Substitutions in an antibody Fv modelled against a cupin domain protein

The target was a cupin domain-containing protein from Bacillota. Its binding site combined loops with neighbouring strands and offered a largely polar surface, interspersed with a few hydrophobic side chains. All structures and outcomes described here were computed, so each comparison is an in silico prediction of binding rather than a measurement.

Target sequence: MRSLFMNSYCSSILFDHGPNPFTINLRNAASHNCNSCTTLWSGSSLELKLLNILPWKTTGWKQHPETDQIIRIECGTALLILASKKCHPNSQKTLHNGDAVFIPAGTWYNLKNISKCPLKLSLVQISSNNFKN

Starting Fv: VH: DVQLQESGPSLVKPSQTLSLTCSVTGDELVDNTLSWIRKFPGNRLEYMGFVIQNNNAYYNPSLKSRISITRDTSKNQYYLDLNSVTTEDTATYYCANGNLRYWGQGTLVTVSA VL: DIVLTQSPATLSVTPGNSVSLSCRASQSVGNGLHWYQQKSHESPRLLIKYASTRLSGIPSRFSGSGSGTDFTLSINSVETEDFGMYFCQQKYQHPWTFGGGTKLEIK

Predicted starting complex, target first:
Amino acid sequence: MRSLFMNSYCSSILFDHGPNPFTINLRNAASHNCNSCTTLWSGSSLELKLLNILPWKTTGWKQHPETDQIIRIECGTALLILASKKCHPNSQKTLHNGDAVFIPAGTWYNLKNISKCPLKLSLVQISSNNFKN
Amino acid sequence: DVQLQESGPSLVKPSQTLSLTCSVTGDELVDNTLSWIRKFPGNRLEYMGFVIQNNNAYYNPSLKSRISITRDTSKNQYYLDLNSVTTEDTATYYCANGNLRYWGQGTLVTVSA
Amino acid sequence: DIVLTQSPATLSVTPGNSVSLSCRASQSVGNGLHWYQQKSHESPRLLIKYASTRLSGIPSRFSGSGSGTDFTLSINSVETEDFGMYFCQQKYQHPWTFGGGTKLEIK
Repeated sequence: MRSLFMNSYCSSILFDHGPNPFTINLRNAASHNCNSCTTLWSGSSLELKLLNILPWKTTGWKQHPETDQIIRIECGTALLILASKKCHPNSQKTLHNGDAVFIPAGTWYNLKNISKCPLKLSLVQISSNNFKN
Repeated sequence: DVQLQESGPSLVKPSQTLSLTCSVTGDELVDNTLSWIRKFPGNRLEYMGFVIQNNNAYYNPSLKSRISITRDTSKNQYYLDLNSVTTEDTATYYCANGNLRYWGQGTLVTVSA
Repeated sequence: DIVLTQSPATLSVTPGNSVSLSCRASQSVGNGLHWYQQKSHESPRLLIKYASTRLSGIPSRFSGSGSGTDFTLSINSVETEDFGMYFCQQKYQHPWTFGGGTKLEIK
């Protein structure tokens, strides 16, 4: 009974808690996220999202011309593919639990789940054009 | 991109239950939280509540226990049920994603005898 | 509930002129204040998030400022497509609430 309440509690708090101060264990939160994407905290400067990539699926090629991104592997194994030009990869690296990747604005990336288990991620992105001053 | 579309009856009688559906398609990197908002005649907007995974939902206290927001993950559909409606529930109803960036087109529901 | 009071209720302006729309909160909302535009027969469109962060695709003539209880949406050199309703909304504390709106109309 207590474990059911703990699982239900974590699942029931996975929504946007910004912009107020907020604390949470990211690995635990990501493990309880079943949505492809859940925004956990938004503020004026950044957002933190939880991602869930199904086995053998990918983000597809993504590029964010005005935001930097930090992606952390909370659980699983990923193949990171980087490129300066869409669909023209120039590096790749396998990532595991606790690894982080820093992706500057304008960099093309594709993140692939290369295992039979769901890939659980946390992603921080800067969501403001105001930093361009 | 994400697309949201509301559907349901445009006319509901007082004391009945208003039931609407929101169908969602689109980008996997957009937040899966789904909200319902309504706009009354006279341009007053009211945030009604939202639903997250496992049908955990959070409601505006002003709707007390009349409201239910649920989701069917197999159909990527979200539902609004508002019980015991009165003419004061006449409004345009919108579904929107969690950060209210993507909105449906809205559907006008009139509560009239 | 946090009450948001928008003023003026209606603002008449000649295209080319600049305007400021006010939103005041009944208690501090930090920077958790957002601005929406709604034109006739359209859904609300998010313009500014967290007081001052303009969304991608929103013209630079729109800007937001303020924190705490006093917030302003500024439109420099109003264009004919800018006429319509403007709403502020707080995402600081549930239930989230909207202001009563300011109608921007041609003078």

Numbering runs sequentially along each chain, without a standard antibody scheme. Binder residues are marked VH or VL, and unmarked residues belong to the target.

In the starting complex, CDR-H1 ran alongside target N35 to T39 and reached K49, L51 and K62. CDR-H2 covered S12 and F15 and hydrogen-bonded to the backbone of H32 and C34. VL contacted P19, N20, S42 to S44 and E47. Each design was built on and compared with the baseline, the best sequence up to that point, which was initially the starting Fv.

1. With VH N32->W + VH N56->Y + VL Y50->I + VL R54->W, the modelled interaction became much weaker. VH N32 had hydrogen-bonded to target S36 and C37, while VL Y50 had rested against P19 and S42 to S44 and bonded to the S42 backbone. VH N56 had lain against S12, and VL R54 had no consistent partner. The variant could not be placed reliably on the target. Bulk in a close polar site or loss of the tyrosine could have been responsible, but the four substitutions were not separated.

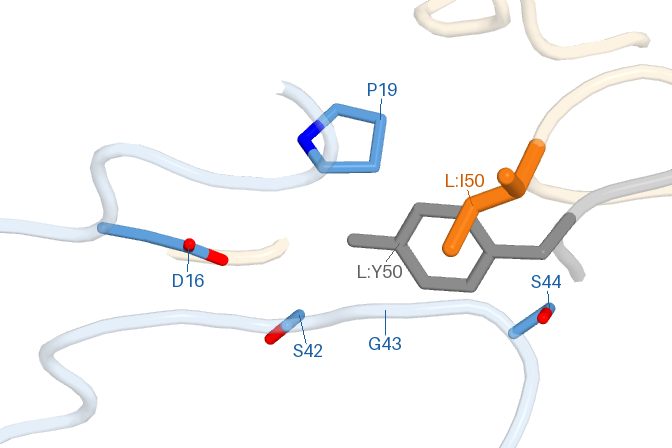
VL Y50->I near target P19 and S42 to S44, with the old side chain in gray, the new one in orange and target residues in blue. In every panel, a dashed line is a polar contact in that particular model; the text goes by what most predictions agree on, which may be fewer bonds.

2. The design VH Q53->N + VL G32->S + VL Y50->R + VL S56->F came out far behind in the prediction. VH Q53 had reached the backbone of target H32 and C34, which the shorter asparagine might not span. Arginine replaced the flat ring of VL Y50 with a flexible, charged chain. VL G32 had only grazed P19, and VL S56 had made no lasting contact. No dependable binding geometry emerged to show which change mattered.

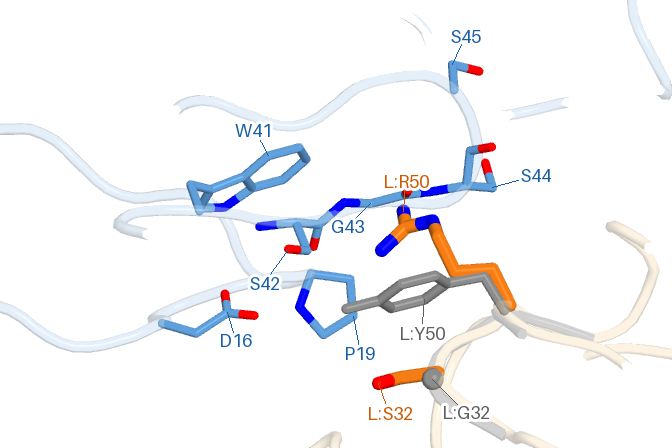
VL Y50->R + VL G32->S, overlaid on the earlier pose, near target D16, P19 and W41 to S45.

3. VH Y58->F + VL S56->G was expected to be a much weaker binder. VH Y58, in CDR-H2, had packed against target F15 and hydrogen-bonded to the S12 backbone. Phenylalanine retained the ring without the hydroxyl, while VL S56 had no steady contact to lose. The new complex was too uncertain to interpret, and the paired substitutions did not establish that the hydroxyl was needed.

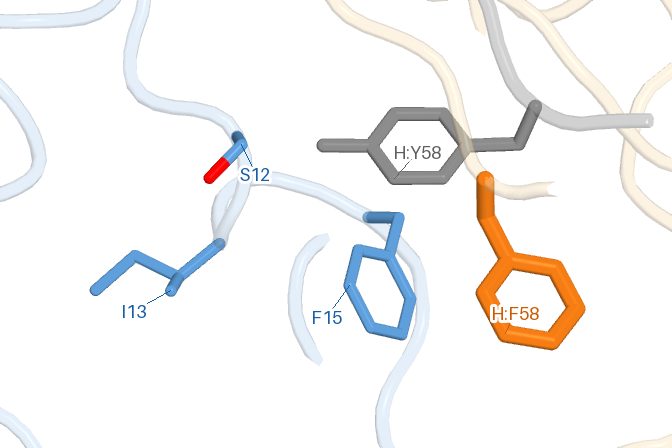
VH Y58->F beside target S12, I13 and F15.

4. The single substitution VL Y50->F greatly weakened the modelled interaction, leaving no well-defined complex. Phenylalanine could in principle still cover target P19 and the S42 to S44 segment, but its side chain could not hydrogen-bond to the S42 backbone. Since only a hydroxyl had been removed, the result suggested that this CDR-L2 position needed a polar tip as well as a ring.

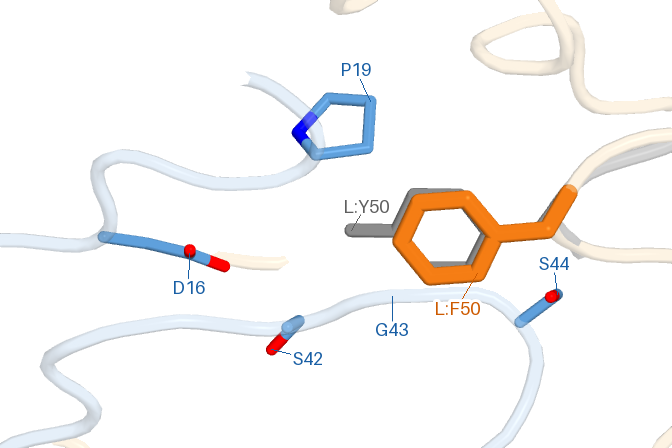
VL Y50->F, superimposed on the earlier pose, with target D16, P19 and S42 to S44.

5. VH N32->D + VH N56->K came out ahead in the prediction and became the baseline. In CDR-H1, VH D32 retained the packing against target N35, the bond to the S36 backbone and the main-chain pairing with C37, although it lacked some of the asparagine's other hydrogen bonds. VH K56 lay against S12 as its predecessor had, and the unchanged VH N54 gained a bond to the C10 backbone. Aspartate resembles asparagine in size and accepts hydrogen bonds well, which may explain its fit. Neither substitution could be credited alone.

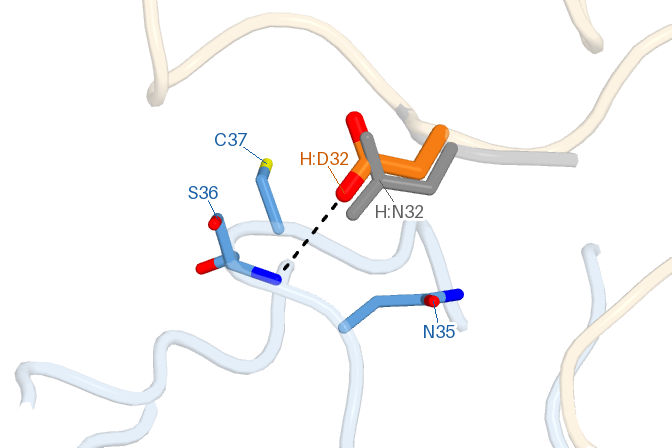
VH N32->D alongside target N35, S36 and C37.

6. VL Y50->R, on its own, gave a design expected to be a far weaker binder. The tyrosine's contacts with target P19 and S42 to S44 gave way to an unresolved binding mode. Arginine can donate hydrogen bonds, but its length, flexibility and charge apparently suited this uncharged patch poorly. Together with design 4, this implied that neither a ring nor a hydrogen-bond donor was sufficient alone.

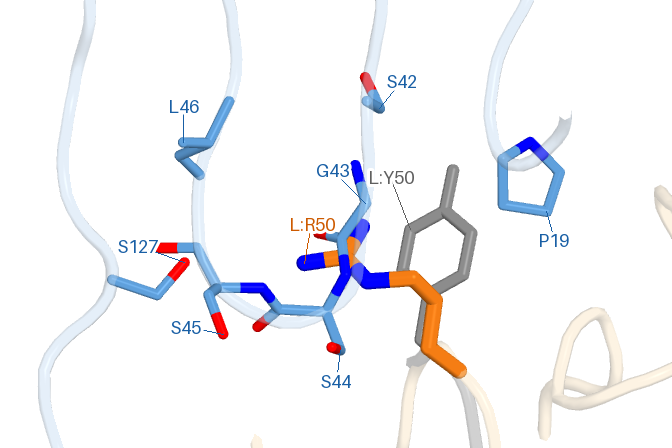
VL Y50->R, placed on the earlier pose, among target P19, S42 to L46 and S127.

7. After VH E28->A, the modelled interaction was much weaker. The glutamate in CDR-H1 had only brushed target S36, C37 and T58, and alanine still brushed the first two. Larger changes appeared in CDR-H2, where VH Q53 lost its packing against C10 and its bonds to the S11 and H32 backbones, gaining a contact with N35 instead. The effect may therefore have been indirect, through a shift in how the loops sat on the target.

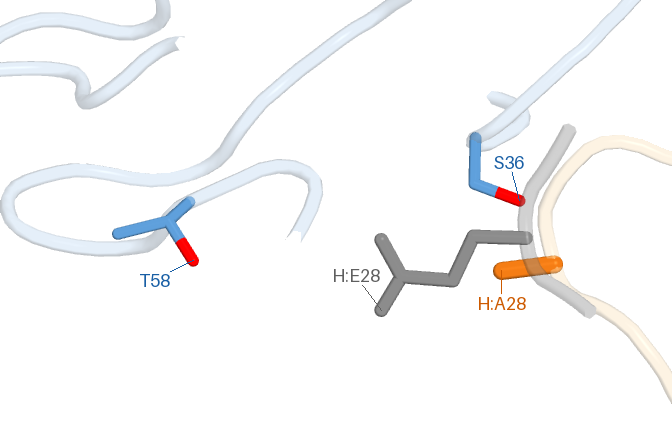
VH E28->A near target S36 and T58.

8. VH D27->E + VH V30->F + VH D31->S + VH I52->L fell far behind in the prediction. VH D27 had formed a salt bridge with target K62, VH V30 had lightly touched C37, VH D31 had bonded to the T39 backbone, and VH I52 had packed against S12 and F15. The variant had no trustworthy pose. Even conservative exchanges alter reach or branching, and phenylalanine added considerable bulk, so several causes were possible.

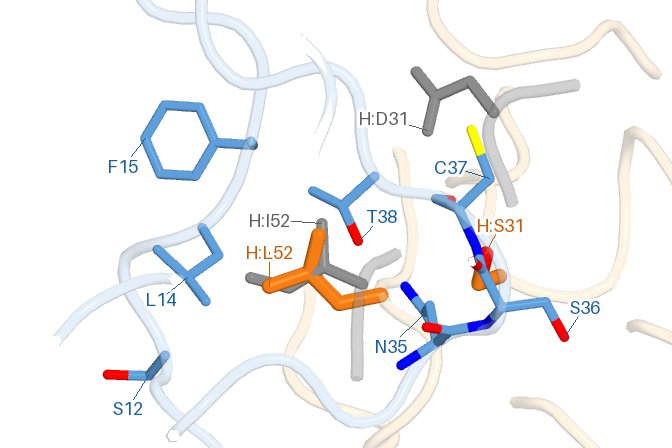
VH I52->L + VH D31->S, overlaid on the earlier pose, with target S12, L14, F15 and N35 to T38.

9. VH E28->P + VH L29->F + VH I52->P + VH N54->A was expected to be a stronger binder, and all four substitutions were carried forward. VH F29 preserved the leucine's main-chain bond to target K49 and its packing against L51 and K62, while also reaching T59 and L123. VH P28 made only light contacts. VH P52 stopped packing against S12 but kept F15 and added a main-chain bond to N35, whereas VH A54 gave up the bond to C10. Nearby, VH D31 gained packing against T38, and VH Q53 exchanged its bonds to the S11 and H32 backbones for bonds to N33 and T38. The larger ring plausibly filled a partly hydrophobic patch, and the prolines may have stiffened their loops, but the individual contributions remained unknown.

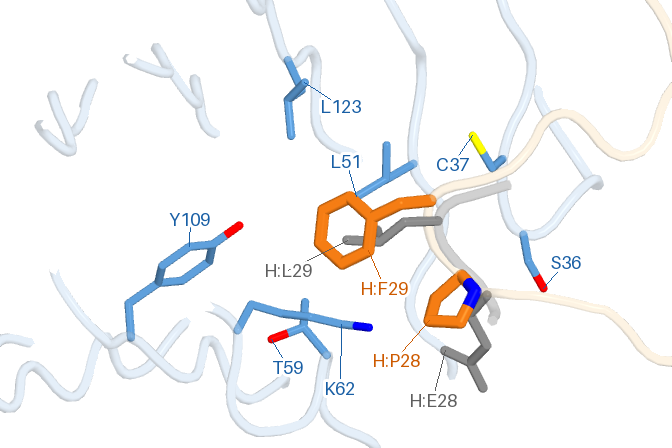
VH L29->F + VH E28->P with target S36, C37, L51, T59, K62, Y109 and L123.

10. With VH Y58->Q, the modelled interaction grew stronger, and this design became the baseline. The tyrosine's bond to the target S12 backbone and its packing against F15 were reduced to glancing contacts. VL K49 also lost its salt bridge with E47. These losses did not explain the improvement. They did show that, in this background, neither the ring nor the hydroxyl was required, which cautioned against attributing design 3 simply to a missing hydrogen bond.

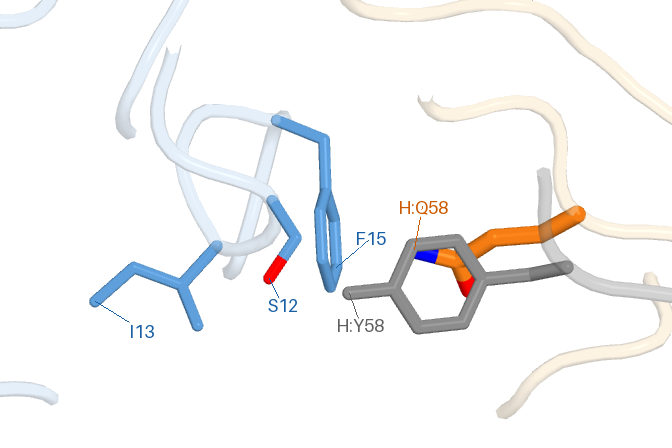
VH Y58->Q next to target S12, I13 and F15.

11. VL S52->D came out about level in the prediction and was not retained. The serine had just grazed target N130, and the aspartate found no regular partner. This CDR-L2 position probably lay too near the edge of the interface for the added charge to matter.

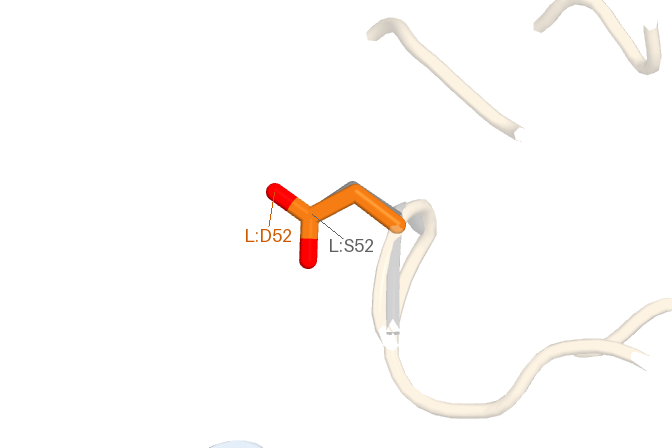
VL S52->D, with no target residue close enough to be drawn.

12. The pair VH D27->W + VH D31->N made the modelled interaction far weaker. Tryptophan could not reproduce the salt bridge with target K62, and asparagine altered the group that had hydrogen-bonded to T39. Removing two negative charges from CDR-H1 may have loosened its hold, although without a reliable structure the added bulk could not be ruled out.

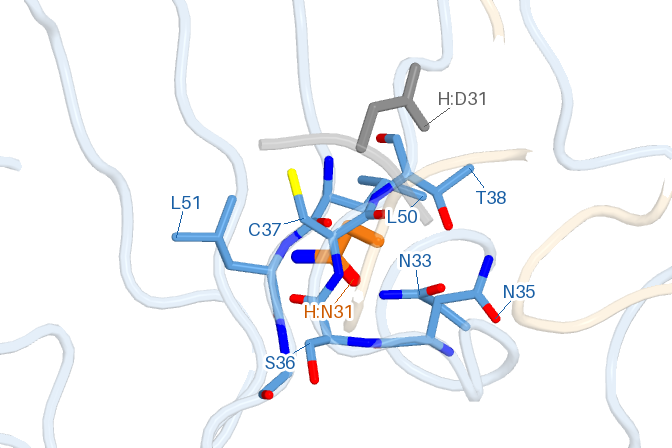
VH D31->N, set on the earlier pose, near target N33, N35 to T38 and L50 to N52.

13. VH D27->E + VH D31->S + VH D32->P + VH Q58->G came out well behind in the prediction, with no settled pose. Three substitutions altered the aspartates facing target K62, T39 and N35 to C37, while the fourth removed a side chain that had only skimmed S12 and F15. Proline lacks a backbone NH and restricts the main chain, so it might have disrupted the pairing of VH D32 with C37. That explanation was not tested in isolation.

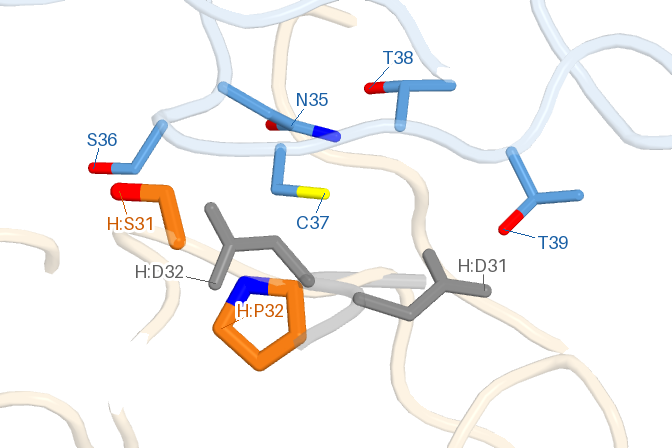
VH D32->P + VH D31->S, superimposed on the earlier pose, along target N35 to T39.

14. VH D32->Y was expected to be a weaker binder. The aspartate had packed against target N35 and bonded to the S36 and C37 backbones, but tyrosine kept only a faint contact with C37. VL K91 also lost a bond to the G18 backbone. New packing of VH Q53 against C10 and VH Q58 against F15 did not compensate. The ring was probably too large for a site that had accommodated asparagine and aspartate.

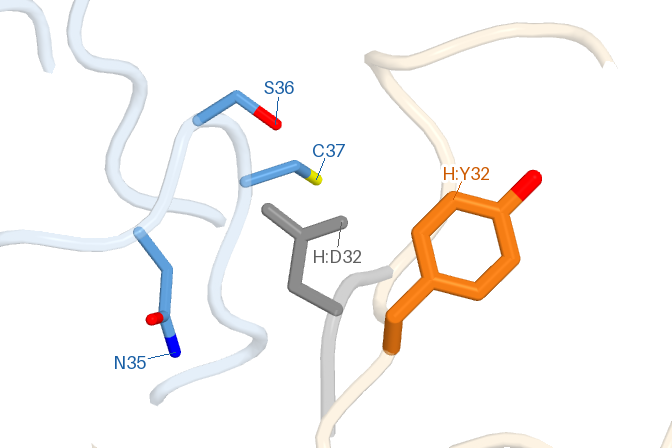
VH D32->Y beside target N35, S36 and C37.

15. The modelled interaction weakened with VH D27->S. The salt bridge with target K62 disappeared, and the short, neutral serine made no stable contact in its place. Although VH Q53 gained packing against C10, the result supported a useful role for the charge pair.

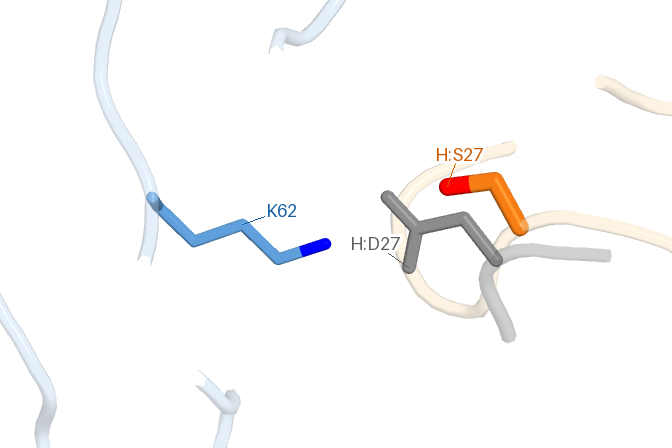
VH D27->S near target K62.

16. VH T33->L + VH Q53->I + VH N99->H + VL Y50->T was expected to be a much weaker binder and yielded no credible complex. VH T33 had lightly touched target N35 and T38. VH Q53 had packed against L14 and bonded to N33, T38 and the C34 backbone, bonds that an isoleucine side chain cannot make. VH N99, in CDR-H3, had bonded to D16, and VL Y50 had covered P19 and S42 to S44. Any of these changes could have contributed, although the outcome agreed with every earlier replacement of VL Y50.

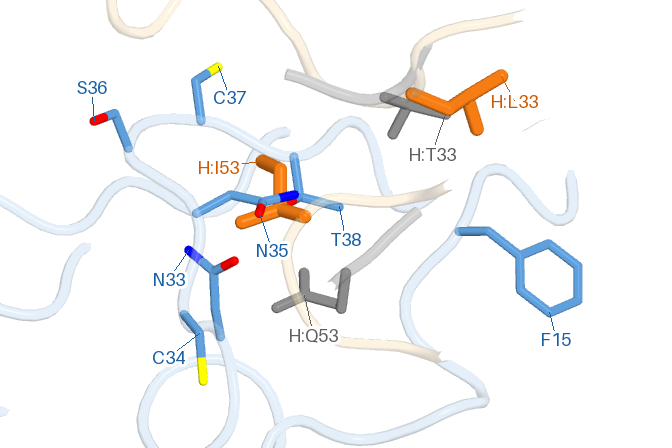
VH Q53->I + VH T33->L, overlaid on the earlier pose, with target F15 and N33 to T38.

Design 10 was the best overall, with a confidently modelled interface and much stronger predicted binding than the starting Fv. It carried VH E28->P + VH L29->F + VH N32->D + VH I52->P + VH N54->A + VH N56->K + VH Y58->Q, and VL was unchanged.

Final Fv: VH: DVQLQESGPSLVKPSQTLSLTCSVTGDPFVDDTLSWIRKFPGNRLEYMGFVPQANKAQYNPSLKSRISITRDTSKNQYYLDLNSVTTEDTATYYCANGNLRYWGQGTLVTVSA VL: DIVLTQSPATLSVTPGNSVSLSCRASQSVGNGLHWYQQKSHESPRLLIKYASTRLSGIPSRFSGSGSGTDFTLSINSVETEDFGMYFCQQKYQHPWTFGGGTKLEIK

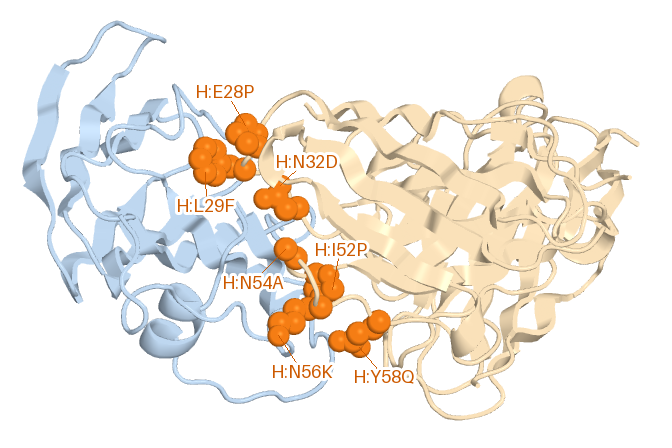
The final complex, with the target in pale blue, the binder in pale orange and side chains that differ from the start as orange spheres.

The predictions favored a binder that met this target's exposed backbone with well-fitted polar groups. Single substitutions gave the clearest support to tyrosine at VL 50, against target P19 and S42 to S44; a small polar residue such as aspartate at VH 32, along N35 to C37; and aspartate at VH 27, opposite K62. Glutamine was preferred to tyrosine at VH 58, for reasons the contacts did not reveal.

Other preferences rested on combined substitutions or on the final model. These included an aromatic VH F29 against target L51, I53 and T59, proline at VH 28, and VH F50 and VH P52 against F15. Polar contacts came from VH D31 to T39, VH Q53 to N33, C34 and T38, and VH R71 to N35. Target D16 was held by VH N99 and a salt bridge from VL K91, and VL Y92 contacted N20. The predictions argued against replacing VL Y50, even with phenylalanine, against a bulky ring at VH 32, against removing the charge at VH 27, and against alanine at VH 28, despite that position's slight direct contact.